# Reading a Minibinder Interface, One Replacement at a Time

The target is N-acyl homoserine lactonase from Ruegeria; the sequence shown may be one domain of it.

Target sequence: MSLAVLDYGLFKVHSNGRIIGISGFAIQTDENETILVDTGLPEKYATNAQSASEEDRLDEFGEVLECKPDNLPAAQLAKLGLTSEDVTLHVCTHTHIDHVGGLHAFPEAPILISANERKLAKPLYWGNARPIDWPECDYLQVEGDVRVMTQRSSISNPKLGAKCHRRCRNTPKDAL

Starting minibinder: MSKSKLVIVELDRYKKKDGKEVYVKTPLSLAAILVVISEEDFLELMKDLAKDLEEQGIKFKIVVYDEDDEVLFEREYR

The two are predicted to dock like this:
């Protein structure tokens, strides 16, 4: 099994001036599965980051210092000799727009996510981030409270034994 | 259910932008991934990542915490 760090770009926080790397991971298992952890910013940011930030009101929280076509998840996977079609599972760490923005590029892979994060009636973090349009796919939801770890502020543990809440047609419970 | 385990990764590294090195911080909660891979396998992946980054000369800091803020793994190359 192997792990690679994906470079989705840079974000500078207005309130403290810190530069945060927008990162994901690609994990390749011995069973020929590719797990993609997070998907970066929406593709429009790689075309015009300022316009996209204003549209989504992300510019109220910081500045996207870097998001190029090379920072998109498909381009990062290509550096590993992988395509988006090789992705067999997504893991979403949290629902900030710079971590879930590329999910639509992978329409067939199921998404593993906290049940609390999946409830996107309101953005939980960064205030004005708009709810994403969730893709039509299988969701593997983990019970429990999840919080975004910005500098280790607070953490709630998910419960093991998550159930698929959508299309549970022999979804492998033991693969969870 | 016993207490759920939560794994927090801080992956800090230097990244090149406009010919200069920039220090980037990347704290992530990866607890959901432990539904599909073991903690032992995850920690081996972090050990292998640290070795690979060091062999490439990439400056980094990796820290993995449990739910009690105790360090499960730490590696730094400066």
């Amino acid at each position: 099994m192997s792990l690679a760090v994906l470079d989705y770009g840079l974000f500078k926080v207005h309130s403290n001036g810190r530069i945060i790397g927008i990162s994901g991971f690609a994990i390749q298992t011995d069973e020929n599965e590719t797990i993609l952890v997070d998907t970066g910013l929406p593709e429009k940011y790689a075309t015009n980051a300022q316009s996209a930030s204003e549209e989504d009101r992300l510019d109220e929280f910081g500045e996207v210092l870097e998001c190029k076509p090379d920072n998109l998840p498909a381009a990062q996977l290509a550096k590993l000799g992988l395509t988006s079609e090789d992705v067999t599972l997504h893991v979403c760490t949290h629902t900030h727009i710079d971590h879930v923005g590329g999910l639509h590029a992978f329409p067939e892979a199921p998404i593993l996510i906290s049940a609390n994060e999946r409830k996107l009636a309101k953005p939980l973090y960064w205030g004005n981030a708009r709810p994403i349009d969730w893709p039509e796919c299988d969701y593997l939801q983990v019970e429990g409270d999840v919080r975004v770890m910005t500098q280790r502020s607070s953490i709630s543990n998910p419960k093991l034994g998550a159930k698929c809440h959508r299309r549970c047609r022999n979804t492998p419970k033991d693969a969870l | 259910m016993s207490k759920s385990k939560l794994v927090i990764v801080e992956l800090d590294r230097y990244k090149k932008k406009d010919g200069k090195e920039v220090y980037v911080k990347t704290p992530l909660s990866l607890a959901a991934i432990l539904v599909v891979i073991s903690e032992e396998d995850f920690l081996e992946l972090m050990k292998d990542l640290a070795k690979d980054l060091e062999e490439q000369g990439i400056k980094f800091k990796i820290v993995v915490y449990d739910e009690d803020d105790e360090v499960l793994f730490e590696r730094e190359y400066r």

Every structure and every outcome below is computed by modelling the complex, and none has been confirmed by experiment.

## 1. K17→S

K17 sits on the binder's first strand. It lies against the target's L10 and L65, its side chain hydrogen-bonds to the backbone of L65, and its charge pairs with the target's E66. Can a short, neutral serine, K17→S, do the same work?

The calculation disfavors it, and the starting design remains the working design. S17 holds no steady contact with the target. The binder shifts, and R13 picks up a salt bridge with the target's D7, but that does not make up the difference. Serine has no charge to offer E66, which probably explains much of the drop.

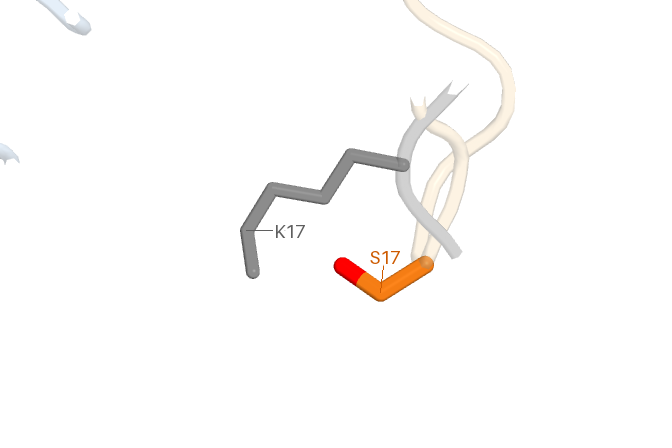
K17→S, with the old side chain in gray and the new one in orange, the old binder being laid onto the new pose; target residues would be blue, but none is close enough to be drawn. In every panel, a dashed line is a polar contact in that particular model; the discussion ignores those that don't recur across predictions.

## 2. L11→A + L28→F + V36→A

Here three hydrophobic residues change at once. L11, on strand 1, rests on the target's V5; L28, on strand 2, on F25; V36, on helix 1, on L89. Two side chains shrink and one becomes a bulkier aromatic. Does the interface tolerate this?

Predicted affinity is far lower, so the working design is unchanged. The model no longer finds a pose it can trust, which leaves no new contacts to read. Alanine offers less hydrophobic surface at two of the sites, a likely contributor, but the round cannot say which replacement matters most.

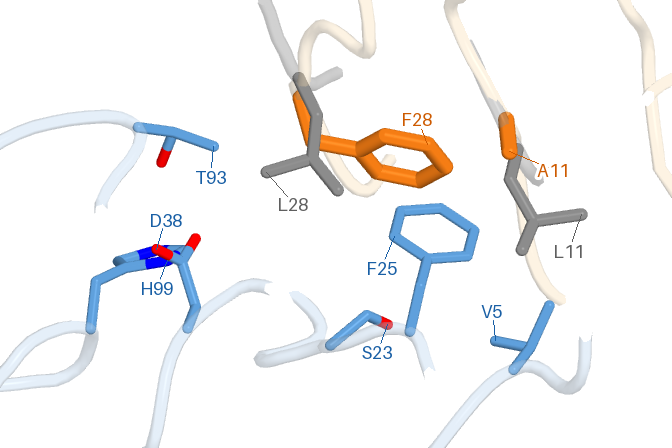
L11→A and L28→F, with the target's V5, S23, F25, D38, T93 and H99.

## 3. M1→I

The binder's own M1, in the loop at the start of the chain, has no steady contact with the target. If it becomes isoleucine, M1→I, should anything change?

It does: the replacement is computed to be unfavorable and is not kept. I1 touches nothing steadily either. The pose moves, V35 gains a contact with the target's L112, and Y65 loses its contact with R152. These contacts do not account for the result.

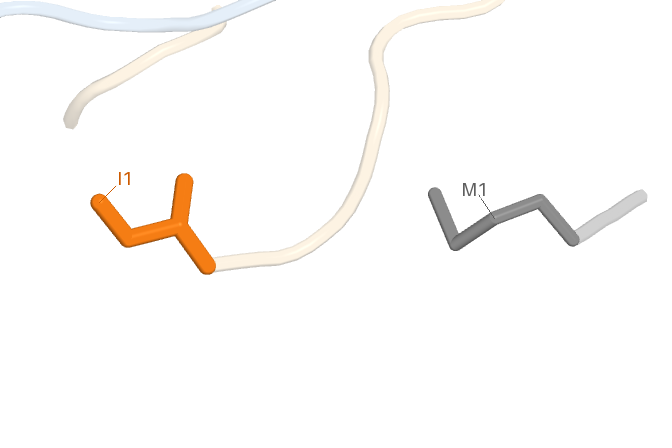
M1→I, the old binder being laid onto the new pose; no target residue is close enough to be drawn.

## 4. K15→L + A31→G + E67→R

K15, on strand 1, forms salt bridges with the target's D7 and E66. A31, on helix 1, has no steady contact, and E67, in a loop near the end of the chain, hydrogen-bonds to N157. What happens when the first turns hydrophobic, the second shrinks and the third reverses its charge?

Predicted affinity is lower, and all three are dropped. L15 and R67 have no lasting contact, while G31 only grazes V146 and M149. T26 also loses its hold on the target's S23. Leucine cannot pair with two acids, a plausible part of the loss, though the three effects are not separated.

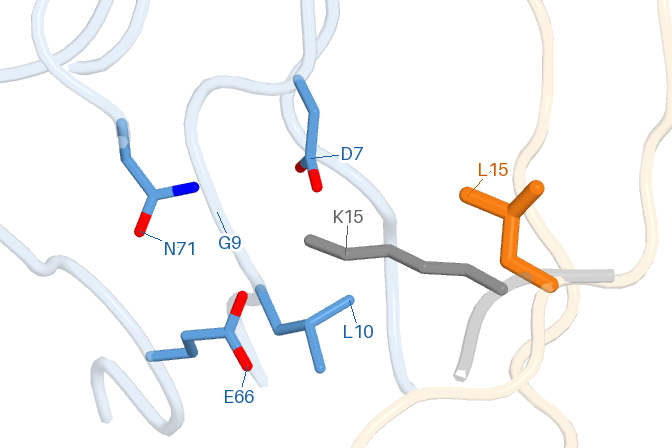
K15→L, with the target's D7, G9, L10, E66 and N71.

## 5. V24→F + I33→G + V35→N

V24, on strand 2, sits against the target's G21. On helix 1, I33 rests on I27, and V35 makes marginal contact with L112, V142 and L160. Can this region accept a large aromatic, a glycine and a polar asparagine together?

The calculation strongly disfavors the trio, and the working design stays as it was. No reliable pose emerges, so the new contacts are unknown. Glycine has no side chain with which to cover I27, which may be one cause among several.

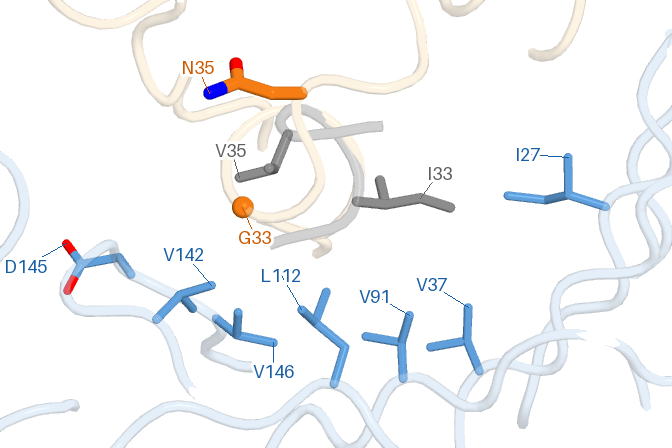
I33→G and V35→N, with the target's I27, V37, V91, L112, V142, D145 and V146.

## 6. I8→W + E67→N + D69→W

I8, on strand 1, leans on the target's I155. In the loop near the chain's end, E67 hydrogen-bonds to N157 and D69 forms a salt bridge with R152. Do two tryptophans and an asparagine improve this edge?

Predicted affinity is essentially unchanged, so nothing is carried forward. None of the three new residues settles against the target, and T26 and A32 lose contacts elsewhere as the pose moves. The original contacts at this edge may simply contribute little.

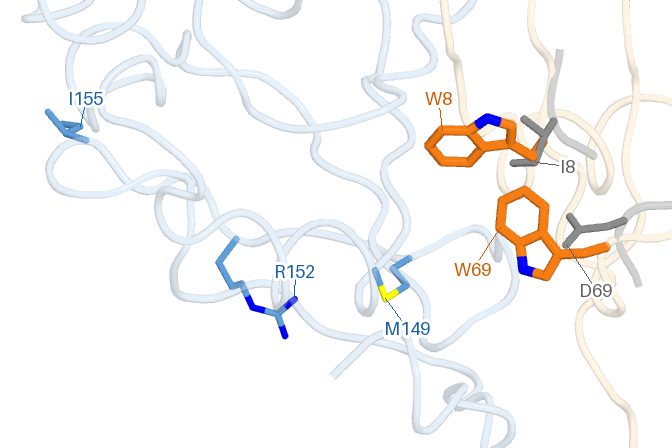
I8→W and D69→W, with the target's M149, R152 and I155.

## 7. S4→I + L30→N + L49→K

S4, in the opening loop, only brushes the target's N157 and L160. L30, in the loop before helix 1, rests on F25, and L49, on helix 2, covers L3 and V5. How does the interface respond when one polar residue becomes greasy and two greasy ones become polar or charged?

The combination is computed to be very unfavorable and is discarded. The modelled pose is too uncertain to interpret. Placing lysine's charge beside L3 and V5 is a probable problem, but this round does not isolate it.

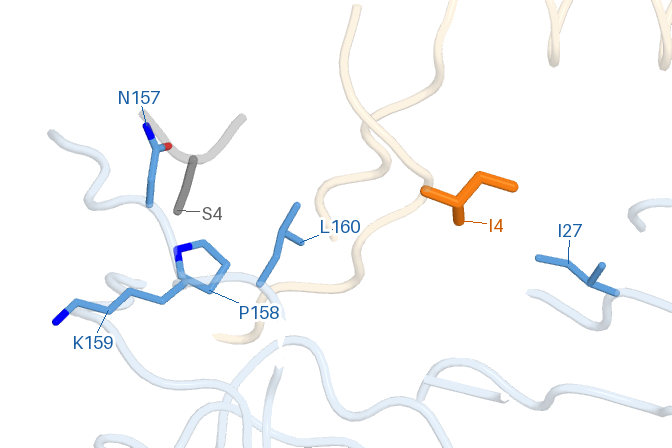
S4→I, the variant being laid onto the earlier design's pose, with the target's I27, N157, P158, K159 and L160.

## 8. L49→I

The same helix 2 position now changes alone. L49 lies against the target's L3 and V5, and isoleucine is equally hydrophobic and has the same number of atoms. Is L49→I a safe exchange?

No: predicted affinity is far lower, and L49 stays. Again the model gives no dependable pose. Since greasiness is nearly the same, the likely difference is shape: isoleucine branches next to the backbone, leucine one carbon further out.

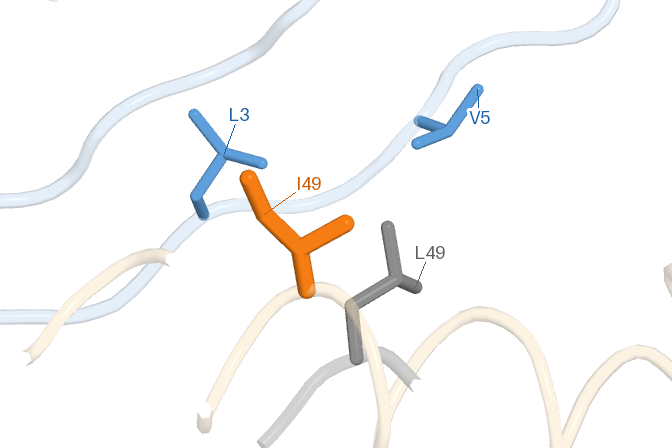
L49→I, with the target's L3 and V5.

## 9. I8→M + K25→D + I33→M

I8 rests on the target's I155, and I33 on I27. K25, on strand 2, pairs backbone to backbone with G21 while its positive charge sits near that of R18. Do two methionines and a reversal of charge help?

The calculation sees no meaningful change, so the working design keeps its original residues. D25 does form a salt bridge with R18, as opposite charges should, and its backbone now pairs with both I19 and G21. M33 still covers I27, but M8 only skims R147. Any benefit from D25 may be offset by its companions or by the shifted pose.

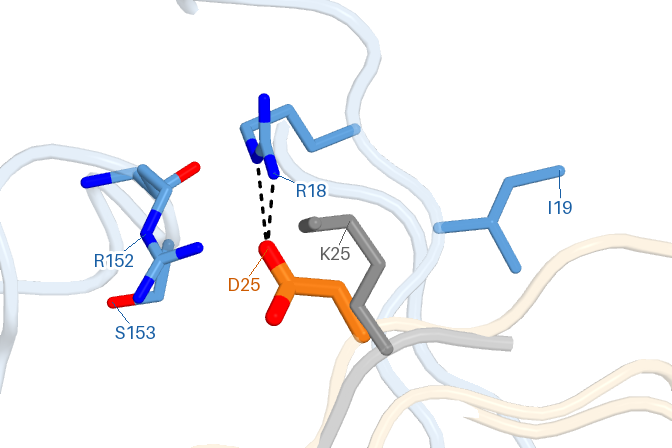
K25→D, with the target's R18, I19, R152 and S153.

## 10. P27→Q

P27, on strand 2, lies against the target's M149. What if this rigid ring gives way to a flexible, polar glutamine, P27→Q?

The calculation favors it, and Q27 becomes part of the working design. Yet Q27 has no steady contact of its own, and as the pose shifts L30 lets go of F25 and I33 of I27. The listed contacts do not explain the gain.

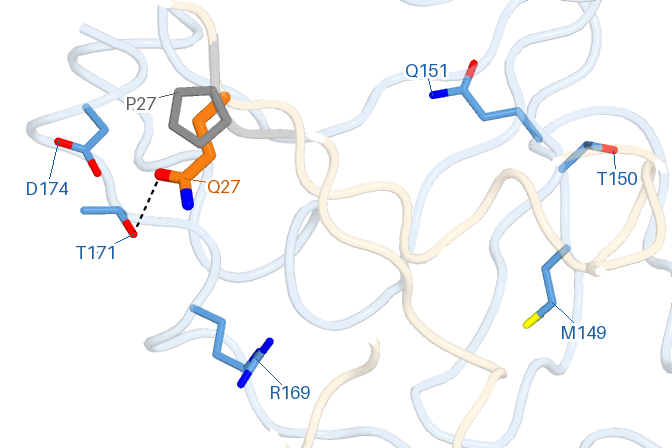
P27→Q, with the target's M149, T150, Q151, R169, T171 and D174.

## 11. I8→Q

In the updated pose, I8 no longer has a steady partner on the target. Does it matter if this strand 1 residue turns polar, I8→Q?

Hardly: predicted affinity stays about level, and I8 is retained. Q8 has no firm contact either, although I37 now reaches the target's M1. A side chain without a partner probably has little to lose by changing.

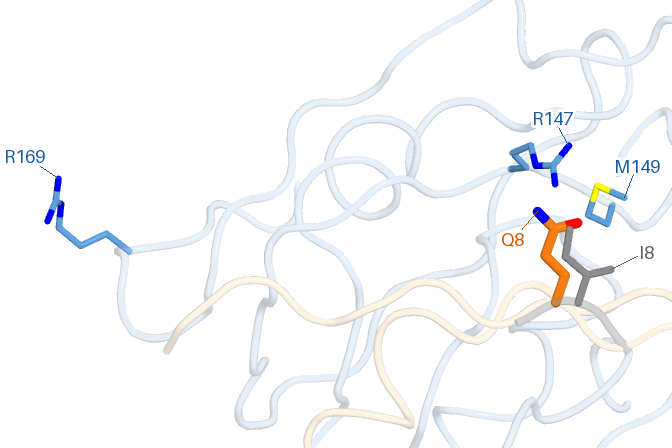
I8→Q, with the target's R147, M149 and R169.

## 12. I8→M + V24→F + D48→N

I8 is still without a steady partner. V24 now covers the target's L10 and G21, and D48, on helix 2, lightly touches M1. Can a larger aromatic at 24 improve the strand while the other two change more modestly?

Together they are computed to be unfavorable, and none is kept. F24 meets the same two residues as valine did, while M8 and N48 have no steady contact. Elsewhere, K17 loses its salt bridge with E66, and I37 leaves I27 and I35. That lost charge pair may contribute, though no single replacement can be blamed.

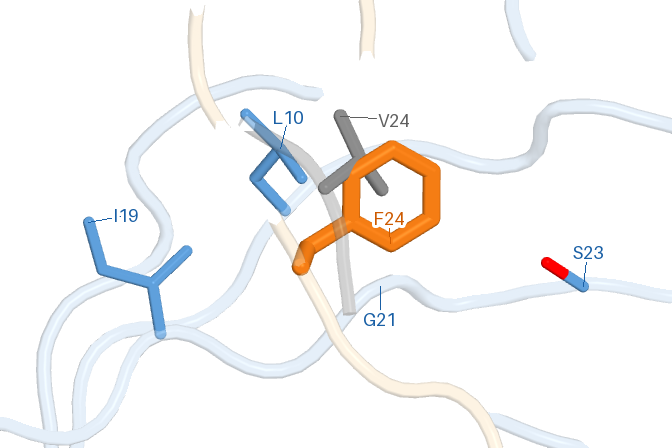
V24→F, with the target's L10, I19, G21 and S23.

## 13. T26→I + L28→F + D69→E

T26, on strand 2, uses its side chain to hydrogen-bond to S23 and to the backbone of G21. L28 lies on F25, and D69 has no steady contact in the current pose. Would more hydrophobic bulk on the strand serve better?

Predicted affinity falls sharply, and the working design is kept. No trustworthy pose remains to compare. Isoleucine's side chain cannot hydrogen-bond, so losing T26's links is a reasonable suspect, with L28→F another.

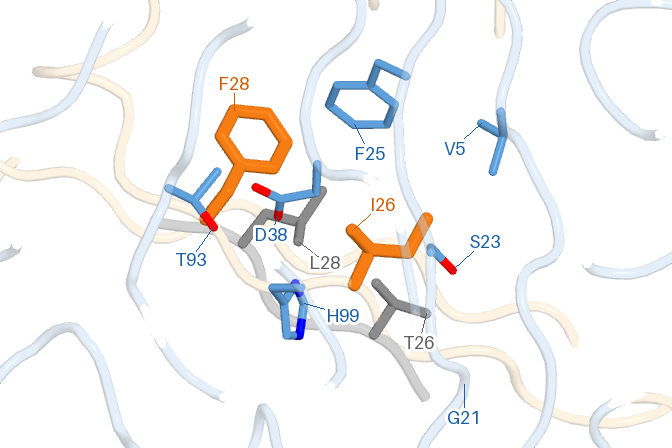
T26→I and L28→F, the variant being laid onto the earlier design's pose, with the target's V5, G21, S23, F25, D38, T93 and H99.

## 14. S29→D + A32→L + I33→L

S29, at the end of strand 2, barely meets the target's T93. On helix 1, A32 rests on L112 and I33 on V91. What do an acid and two leucines do here?

The trio is favored by the calculation, and all three enter the working design. L32 now covers L112, I113 and V142; L33 spans I27, V37 and V91; D29 lies near M149. L30 also returns to F25. The wider hydrophobic contact from helix 1 is the likeliest reason, but the individual shares are unknown.

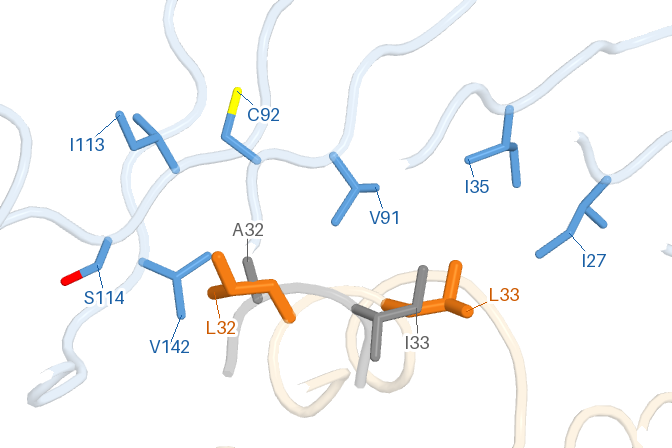
A32→L and I33→L, with the target's I27, I35, V91, C92, I113, S114 and V142.

## 15. R13→A + L49→N + Y65→F

R13, on strand 1, touches the target's V5 and S23 only lightly. L49 still covers L3 and V5, and Y65, on strand 3, has no steady contact. Can the interface spare the arginine, the leucine and a hydroxyl group?

Predicted affinity is lower, so all three revert. N49 keeps L3 but loses V5, and A13 and F65 have no firm contact. L53 moves onto V5 as L11 leaves it. Polar asparagine is a poor match for V5, a probable but unisolated cause.

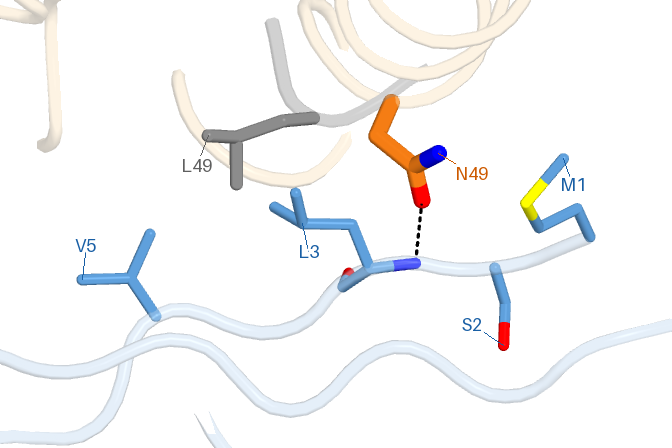
L49→N, with the target's M1, S2, L3 and V5.

## 16. R13→L + K17→G + L49→D

R13 has its light contacts with V5 and S23, K17 its salt bridge with E66, and L49 its place over L3 and V5. What if the two positive charges disappear and a negative one arrives on helix 2?

The result is computed to be far less favorable, and the working design stands. G17 touches nothing steadily, while L13 and D49 make only faint contact with S23 and L3. T26 loses its hydrogen bond to S23 as well. Glycine cannot replace lysine's charge opposite E66, one likely cause within a mixed round.

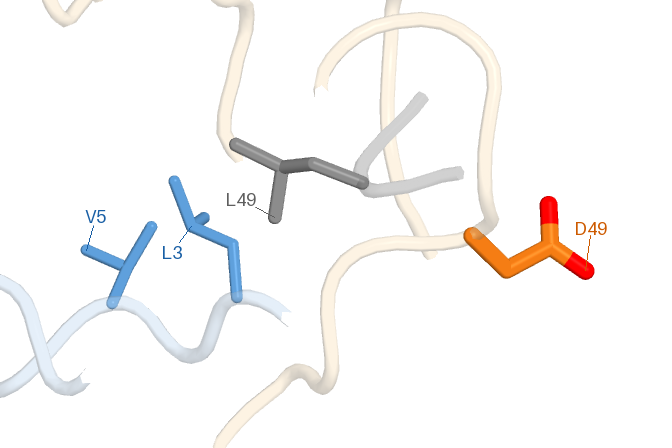
L49→D, with the target's L3 and V5.

## 17. K25→S

K25 pairs with G21 through its backbone, and in the starting pose its charge lay near the target's R18. What does a small, neutral serine do here, K25→S?

Predicted affinity is higher, and S25 joins the working design. Its backbone pairs with both I19 and G21, R13 hydrogen-bonds to S23, and V22 settles on I19. Removing a positive charge from the neighborhood of R18 probably helps.

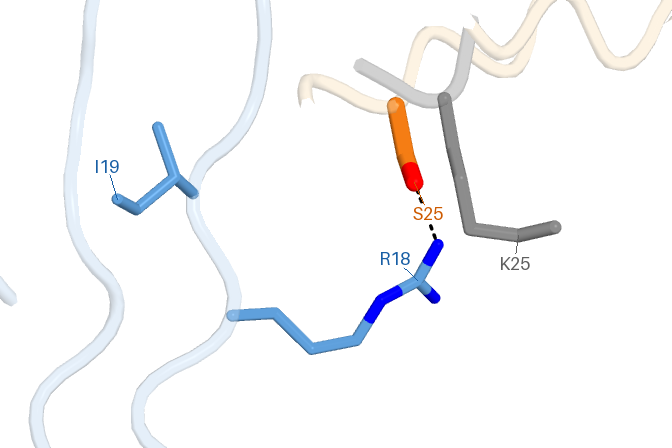
K25→S, with the target's R18 and I19.

The best design overall therefore carries K25→S, P27→Q, S29→D, A32→L and I33→L, and its predicted affinity is far higher than the starting design's.

Best design: MSKSKLVIVELDRYKKKDGKEVYVSTQLDLALLLVVISEEDFLELMKDLAKDLEEQGIKFKIVVYDEDDEVLFEREYR

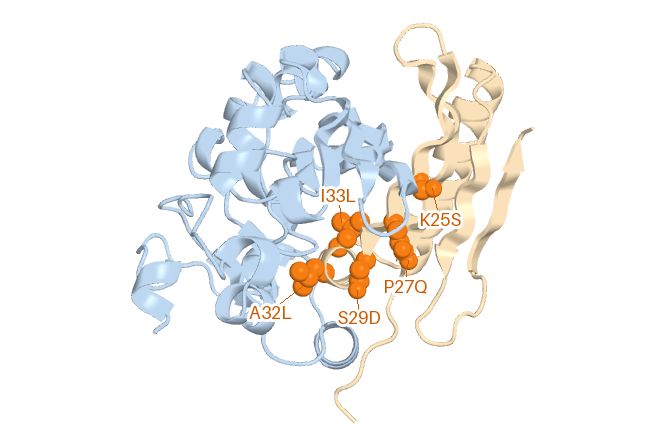
The whole complex, with the target in pale blue, the binder in pale orange and the side chains that differ from the start as orange spheres.

## What this target wants from a binder

The predictions favor a hydrophobic helical face flanked by well-placed charges. On helix 2, position 49 calls for leucine over the target's L3 and V5: isoleucine alone is strongly disfavored, and lysine, asparagine and aspartate all appear in losing combinations. On helix 1, leucines at 32 and 33 suit the greasy patch around I27, V37, I113 and V142, though they were favored only together with D29.

On strand 1, keep lysine at 17, opposite E66; serine alone lowers predicted affinity. Lysine at 15 faces D7 and E66 and looks worth keeping, but its only test was in a group. On strand 2, a small neutral residue at 25 is favored near R18. An acid there forms a salt bridge, yet its mixed round brought no gain. Threonine at 26 and leucine at 28 are prudent choices, since their replacements appear only in groups that fail.

Glutamine at 27 is favored over proline for reasons the contacts do not show, and position 8 seems tolerant. Above all, avoid polar or reshaped side chains over L3 and V5, and avoid giving up the positive charge that faces E66.